Designing a nanobody against a lipocalin-like protein from Flavobacteriaceae

The target was a lipocalin-like domain-containing protein from the bacterial family Flavobacteriaceae. The site lay on its beta strands and adjoining loops, a surface mixing polar, charged and hydrophobic side chains. The binder was a nanobody, numbered here sequentially rather than by an antibody scheme. All structures and binding effects below were computed, not measured.

Target sequence: MKTILLFFSFFLIVSCNSNDDDNGTPQEQHEIMATWNLTRFERGFAQPYQYVDEITWEINPDNTINVNIVDGTEVSNEMPLNISGSYNFTMSDIENELLIDDIIYKFQLSNTGEYLLIEDEIGFDADGMLLLFEKIE

Starting nanobody: EVQLLESGGGLVQPGGSLRLSCAASGRISSSSNLAWFRQAPGKERELVSEIIGGVAINYADSVKGRFTISRDNSKNTLYLQMNSLKPEDTAVYYCNAVIRGRGRIYNYWGQGTLVTVSS

The predicted pose of the binder on its target:
């Protein structure tokens, strides 16, 4: 397992003056900040919705999630972020917690970082919901 | 708080089969991420297979078609069925669970079970 958490191909990290010629080092960002393909929405014992390339979330460092839903996709009224558009989020002080429009969600990344699981605060085993994503490469 | 115990390793001929088990001592949510890793002598630990969110399954390319991961929620146990074993599968196999607790994510590892495929 080679340096999975290192990213860098570039740089030298130098702390310099505020507005000048620092050799910019890419600012480290959370691994969830990527573009994700929703593959599954499930809540309680209801039949799951499964998707292939119809719904994407772009989770950005500027604290927005851009959701694209292909026209005609069947989307539950109970699914979070069920309309194409831009949503605001914050990373909470609590590890693995997102607030999207002030609603609490918990998240987990797979060991490779290629899958993202998001659950509501209640949790799937307690009749909450889950969203399962694959990273787009 | 959660302890993982692997079993089922051993010595097997090339082309043979083994089934590894990983028993967990505490509650594991049905949506927890579970995995098998392995580490051969002199090599880095590598992912073998994982179950993500209780439903999505991923395999390393080197084991696709030969290994099958599964879980039994009623027995709180993760399995790895290993078929068509090759000498390069020789390694210590580790069980891993990433478990959602109260607002936190906990990462648990077993102690490992040795698989030797002798040519």
């Amino acid at each position: 397992m080679k340096t999975i958490l290192l990213f860098f191909s570039f740089f030298l990290i130098v702390s310099c003056n505020s507005n000048d010629d620092d050799n910019g080092t890419p600012q480290e960002q959370h691994e969830i900040m990527a573009t994700w393909n929703l593959t599954r929405f499930e809540r309680g014992f209801a039949q799951p919705y499964q998707y292939v390339d119809e719904i994407t979330w772009e989770i950005n460092p500027d604290n927005t999630i851009n959701v694209n839903i292909v026209d005609g996709t069947e989307v539950s009224n109970e699914m979070p972020l069920n309309i194409s558009g831009s949503y605001n989020f914050t990373m909470s002080d609590i590890e693995n917690e997102l607030l999207i429009d002030d609603i609490i969600y918990k998240f987990q990344l797979s060991n490779t970082g290629e899958y993202l699981l998001i659950e509501d605060e209640i949790g799937f085993d307690a009749d909450g919901m889950l969203l399962l994503f694959e990273k787009i490469e | 708080e959660v302890q993982l115990l692997e079993s089922g390793g051993g010595l097997v001929q090339p082309g043979g089969s083994l089934r590894l088990s990983c028993a967990a001592s505490g509650r594991i949510s049905s949506s927890s991420n579970l995995a098998w890793f392995r580490q051969a002598p002199g090599k880095e630990r590598e992912l073998v297979s994982e179950i993500i969110g209780g439903v999505a399954i991923n395999y390393a390319d080197s084991v696709k078609g030969r290994f099958t991961i599964s879980r039994d929620n009623s027995k709180n146990t993760l399995y790895l069925q290993m078929n068509s074993l090759k000498p390069e599968d020789t390694a210590v196999y580790y069980c891993n669970a990433v478990i959602r607790g109260r607002g936190r994510i906990y990462n648990y590892w077993g102690q490992g079970t040795l698989v030797t495929v002798s040519s």

In the starting model, the nanobody's CDR1 hydrogen-bonded to target Glu119 and Asp125. CDR2 met target Arg40, Ser110, Asn111 and Tyr115, while CDR3 reached target Asn96, Lys106, Gln108 and Glu119. Every mutation was made in the nanobody, starting from the current lead.

Round 1 changed serine 30 to asparagine in CDR1. The serine had hydrogen-bonded to target Asp125 through its side chain and backbone. Predicted binding was weaker, and no reliable pose emerged. The longer amide may have missed the geometry that suited a short hydroxyl.

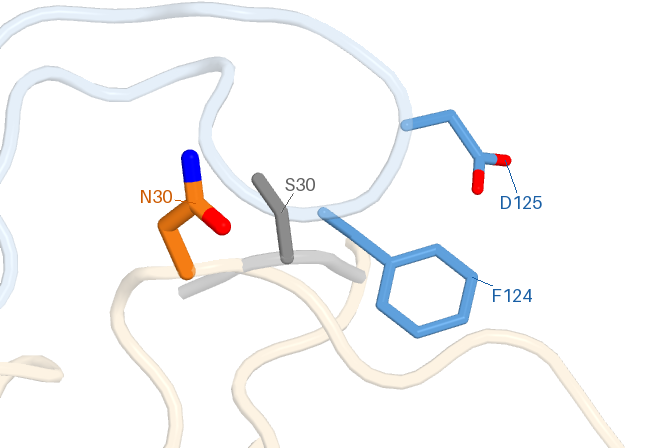
Serine 30 to asparagine near target Phe124 and Asp125, with the old side chain in gray, the new one in orange and target residues in blue. Here and below, any dashes link polar atoms that lie close in one sampled model; the text follows the consensus of the predictions, so the two can differ.

Round 2 changed the neighboring serine 29 to lysine, replacing another hydrogen-bond partner of target Asp125. The variant was predicted to bind worse and could not be placed with confidence. Lysine complements aspartate in charge, but was perhaps too long for this contact.

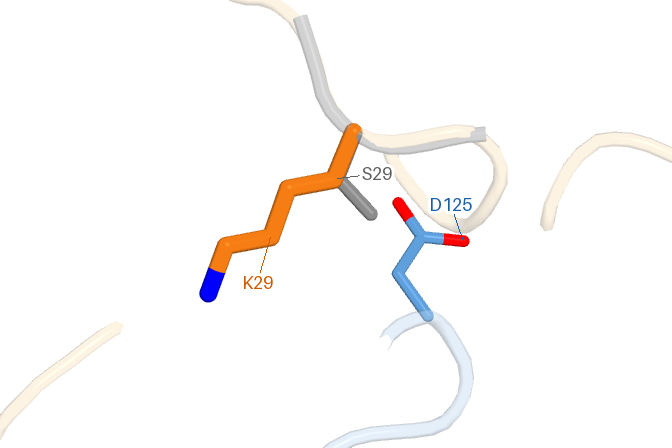
Serine 29 to lysine beside target Asp125.

Round 3 changed arginine 104 to alanine in CDR3, where the arginine had only grazed target Glu95. This was computed to be favorable and became the current lead. Alanine made no consistent contact, but nanobody Asn33 gained a hydrogen bond to target Gln108, and nanobody Glu50 packed against target Asn111. Trimming a long, little-used side chain may have let the rest settle.

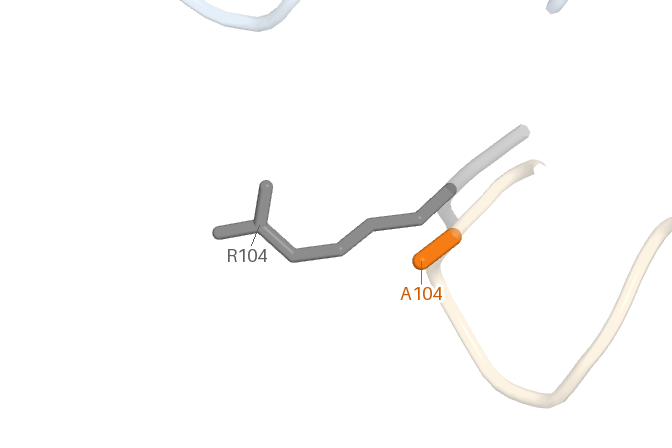
Arginine 104 to alanine, with no target residue near enough to draw.

Round 4 changed arginine 100 to proline in CDR3. The arginine had rested against target Lys106, formed a salt bridge with Glu119 and hydrogen-bonded to the backbone of Asp120 and Glu121. The calculation strongly disfavored the mutation and gave no dependable pose. Proline lacks arginine's charge and hydrogen-bond donors, and may also have distorted the loop.

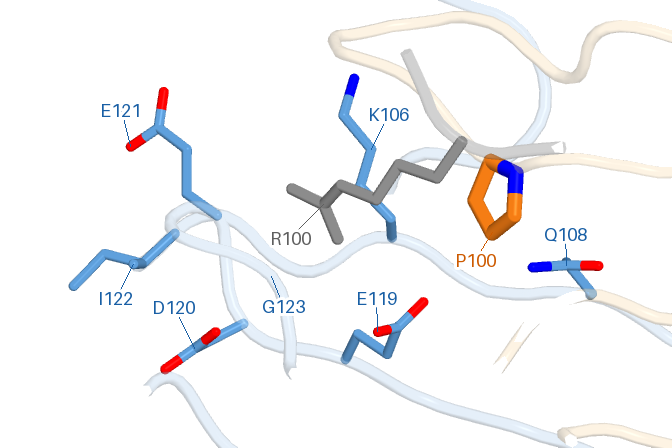
Arginine 100 to proline near target Lys106, Glu119, Asp120 and Glu121.

Round 5 combined asparagine 33 to aspartate in CDR1 with glycine 53 to glutamate in CDR2. The asparagine had hydrogen-bonded to target Gln108, and the glycine had brushed target Leu117 and Leu130. By the model, the pair was much less likely to bind, and its placement was uncertain. Losing an amide donor or putting charge beside leucines could each have contributed.

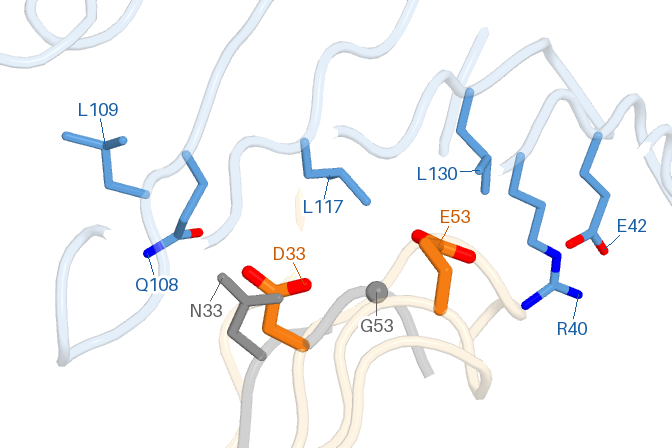
Asparagine 33 to aspartate and glycine 53 to glutamate near target Gln108, Leu117 and Leu130.

Round 6 changed asparagine 33 to serine, again at the partner of target Gln108. Predicted binding was weaker. Serine kept the hydrogen bond, but the nanobody shifted and its Glu50 stopped packing on target Asn111. The shorter side chain may have held its bond at the expense of the surrounding fit.

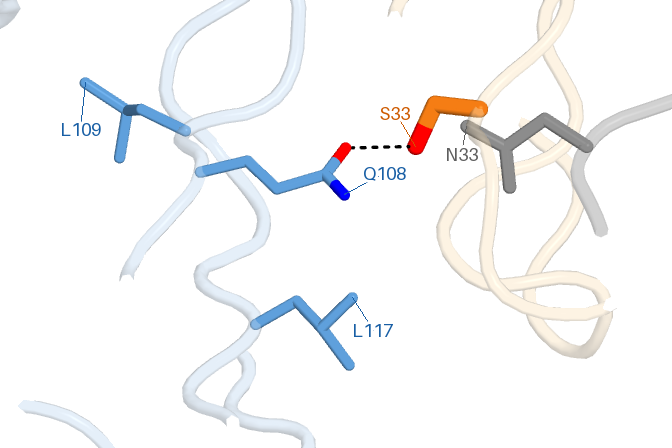
Asparagine 33 to serine near target Gln108, Leu109 and Leu117.

Round 7 changed glutamate 50 to glutamine in CDR2. The glutamate had lain against target Asn111, hydrogen-bonding to its side chain and backbone. This was computed to be highly unfavorable, leaving no convincing pose. Since the two residues are nearly the same size, the loop probably needed a carboxylate to accept its hydrogen bonds.

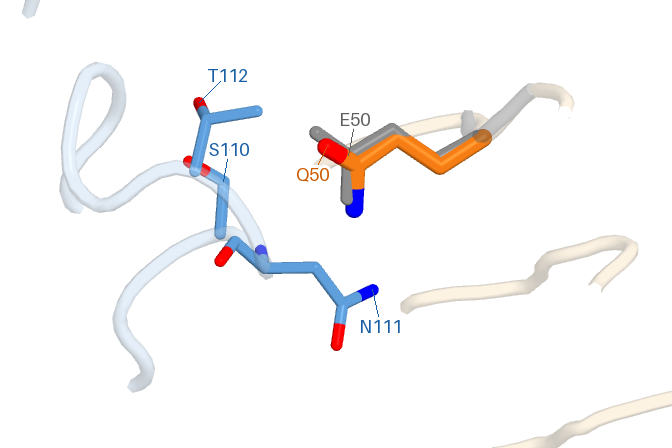
Glutamate 50 to glutamine beside target Ser110, Asn111 and Thr112.

Round 8 changed glycine 53 to isoleucine, at the light contact with target Leu117 and Leu130. The variant was predicted to bind worse and had no reliable placement. Even a hydrophobic side chain did not suit this spot, suggesting tight space or a backbone shape that required glycine.

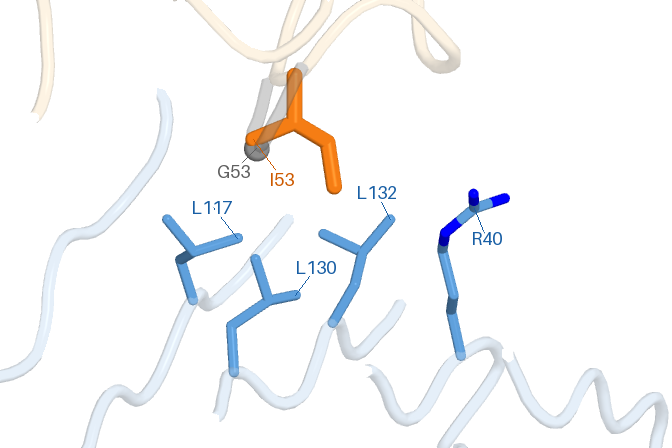
Glycine 53 to isoleucine near target Arg40, Leu117, Leu130 and Leu132.

Round 9 changed arginine 100 to alanine, removing the side chain that spanned target Lys106, Glu119, Asp120 and Glu121. The calculation disfavored it, and the pose was uncertain. Alanine constrains a backbone far less than proline, so the arginine's own contacts probably mattered.

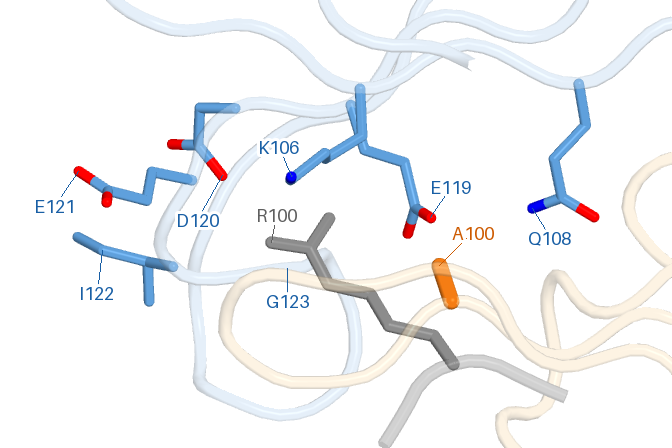
Arginine 100 to alanine near target Lys106, Glu119, Asp120 and Glu121.

Round 10 changed valine 98 to asparagine in CDR3, where valine had made only glancing contact with target Gln108. Predicted binding was much stronger, and this became the current lead. The new asparagine hydrogen-bonded to Gln108, while nanobody Asn33 gave up its bond there. An amide likely matched the polar glutamine better than valine's methyl groups had.

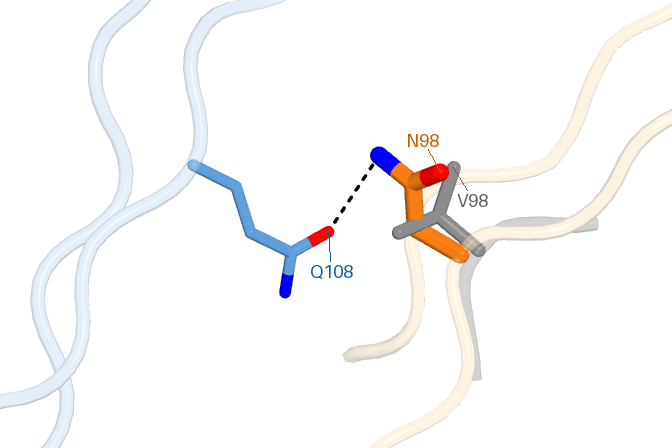
Valine 98 to asparagine beside target Gln108.

Round 11 paired serine 31 to arginine in CDR1 with arginine 100 to tyrosine. The serine had hydrogen-bonded to target Glu119 and packed on Phe124, and the arginine had held its contacts from target Lys106 to Glu121. The pair was less likely to bind, by the model. Nanobody Arg31 packed on target Phe124 and Leu130 and formed a salt bridge with Glu42, but sat near the like-charged Arg40. Nanobody Tyr100 kept only the packing on target Lys106, and nanobody Asn98 lost its bond to target Gln108. Both mutated positions let go of Glu119, which may have outweighed the new contacts.

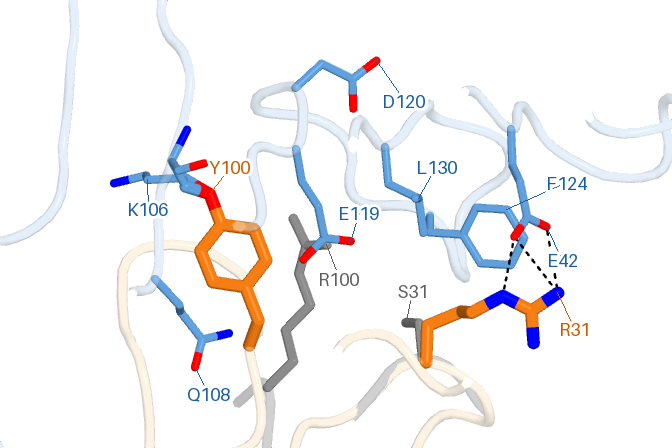
Serine 31 to arginine and arginine 100 to tyrosine near target Glu42, Lys106, Glu119 and Phe124.

Round 12 combined glycine 53 to serine, beside target Leu117 and Leu130, with arginine 100 to tyrosine, at the salt bridge to target Glu119. This was predicted to bind far worse, with no trustworthy pose. The effects could not be separated, though both positions had already proved sensitive.

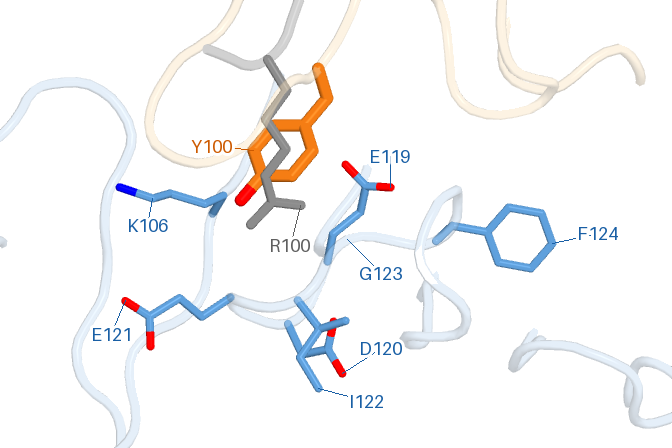
Arginine 100 to tyrosine near target Lys106, Glu119, Asp120 and Glu121.

Round 13 changed asparagine 58 to tyrosine in CDR2, where the asparagine now scarcely reached target Thr112. The calculation favored it, making it the current lead. The tyrosine packed on Thr112, its ring probably filling space that the amide had left open. Nanobody Ser31 also gained a backbone hydrogen bond to target Gln108 and lost its packing on Phe124.

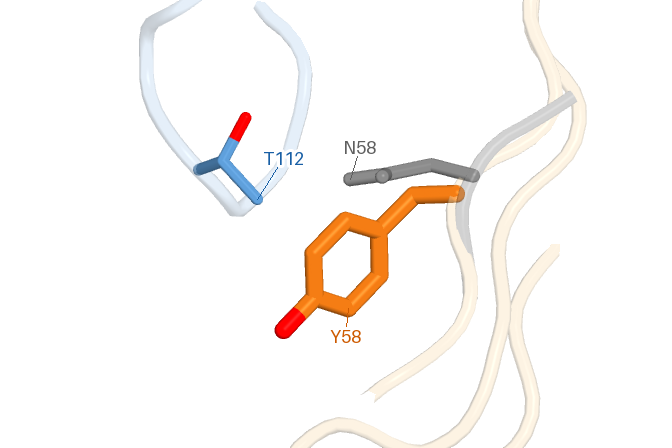
Asparagine 58 to tyrosine beside target Thr112.

Round 14 paired serine 32 to isoleucine in CDR1 with glycine 103 to lysine in CDR3. The serine had skimmed target Gln108, and the glycine's backbone had hydrogen-bonded to target Lys106. Predicted binding was much weaker. The isoleucine still only skimmed Gln108, and the new lysine just reached target Glu95. The pose moved, breaking the bonds from nanobody Ser30 to target Asp125 and from nanobody Ser31 to target Gln108. Added bulk at either position may have displaced the loops.

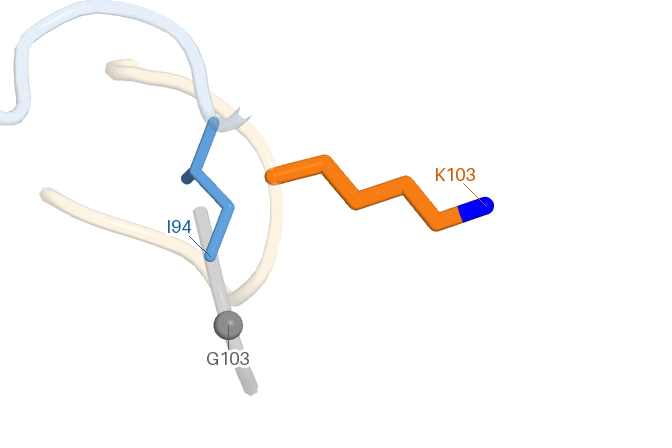
Glycine 103 to lysine near target Ile94.

Round 15 combined isoleucine 57 to valine in CDR2 with asparagine 107 to serine in CDR3. Neither original residue had touched the target consistently. The pair was computed to be favorable and became the current lead. In a shifted pose, the valine packed on target Tyr115, and the serine formed backbone-to-backbone hydrogen bonds with target Gly24 and Thr25. Nanobody Asn33 and Asn96 gained hydrogen bonds to target Asn111, although nanobody Leu47 stopped packing there and nanobody Ser31 and Asn98 lost bonds to target Gln108. The smaller side chains may have allowed a closer approach, but neither could be credited alone.

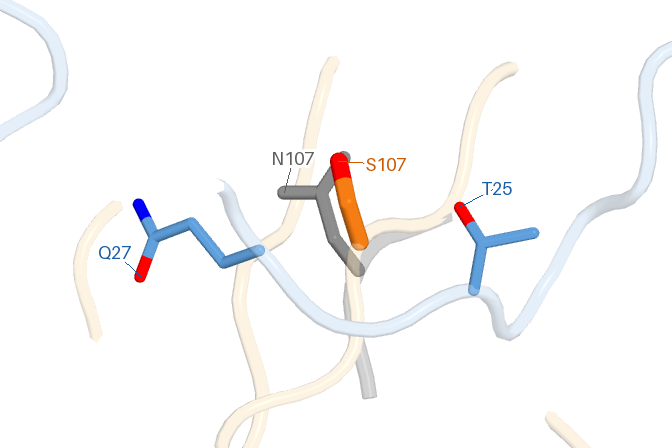
Asparagine 107 to serine near target Thr25 and Gln27.

Round 16 changed isoleucine 99 to valine in CDR3, at a marginal contact with target Gln108. The calculation strongly disfavored it. Valine made no lasting contact. Nanobody Asn33 traded its bonds to target Asn111 for packing on Gln108, nanobody Ile52 lost its packing on Gln108, and nanobody Gly103 gained a backbone bond to target Glu95. The old contact could not explain so large an effect, so the isoleucine may have supported the loops from within.

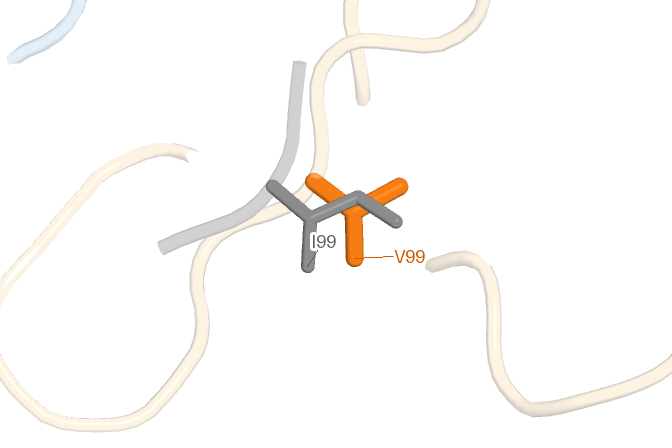
Isoleucine 99 to valine, with no target residue near enough to draw.

The best design overall came from round 15 and carried arginine 104 to alanine, valine 98 to asparagine, asparagine 58 to tyrosine, isoleucine 57 to valine and asparagine 107 to serine. It had a confidently modelled interface and was predicted to bind far better than the starting nanobody.

Final nanobody: EVQLLESGGGLVQPGGSLRLSCAASGRISSSSNLAWFRQAPGKERELVSEIIGGVAVYYADSVKGRFTISRDNSKNTLYLQMNSLKPEDTAVYYCNANIRGRGAIYSYWGQGTLVTVSS

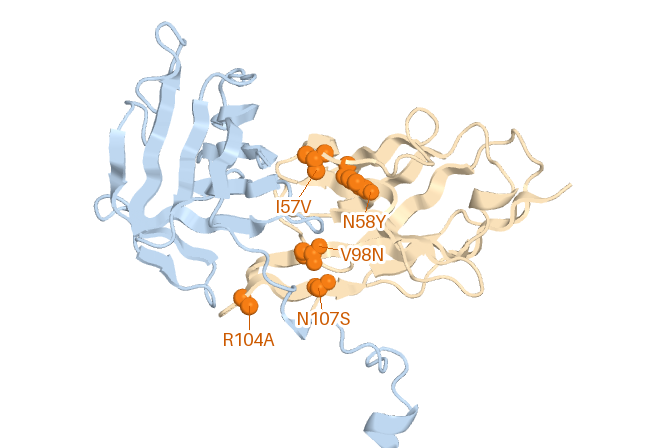
The whole final complex, with the target in pale blue, the nanobody in pale orange and the side chains that differ from the start as orange spheres.

Taken together, the predictions favored well-matched polar partners for this target. Its Asn111 loop took a carboxylate at nanobody position 50, supported by asparagines at 33 and 96. Target Gln108 favored asparagine over valine at nanobody position 98, although the final hydrogen bond there involved the backbone. Small serines at nanobody positions 29 to 31 suited the area around target Asp125 and Glu119. Arginine was preferred at nanobody position 100, where it ended up packing on target Lys106 and bonding to the backbone of target Asn96 and Phe107 instead of pairing with Glu119.

Around that core, the favored design packed nanobody Ile52, Val55, Val57 and Tyr58 against target Leu117, Leu132, Tyr115 and Thr112, respectively. It also laid nanobody residues 105 to 109 along target Asn23 to Gln27, with backbone pairing and tyrosine packing. The predictions argued against replacing nanobody Gly53, Arg100 or Glu50, lengthening Ser29 or Ser30, and shortening Asn33 or Ile99. Their gains came from positions that had made little contact, though not every such position was free to change.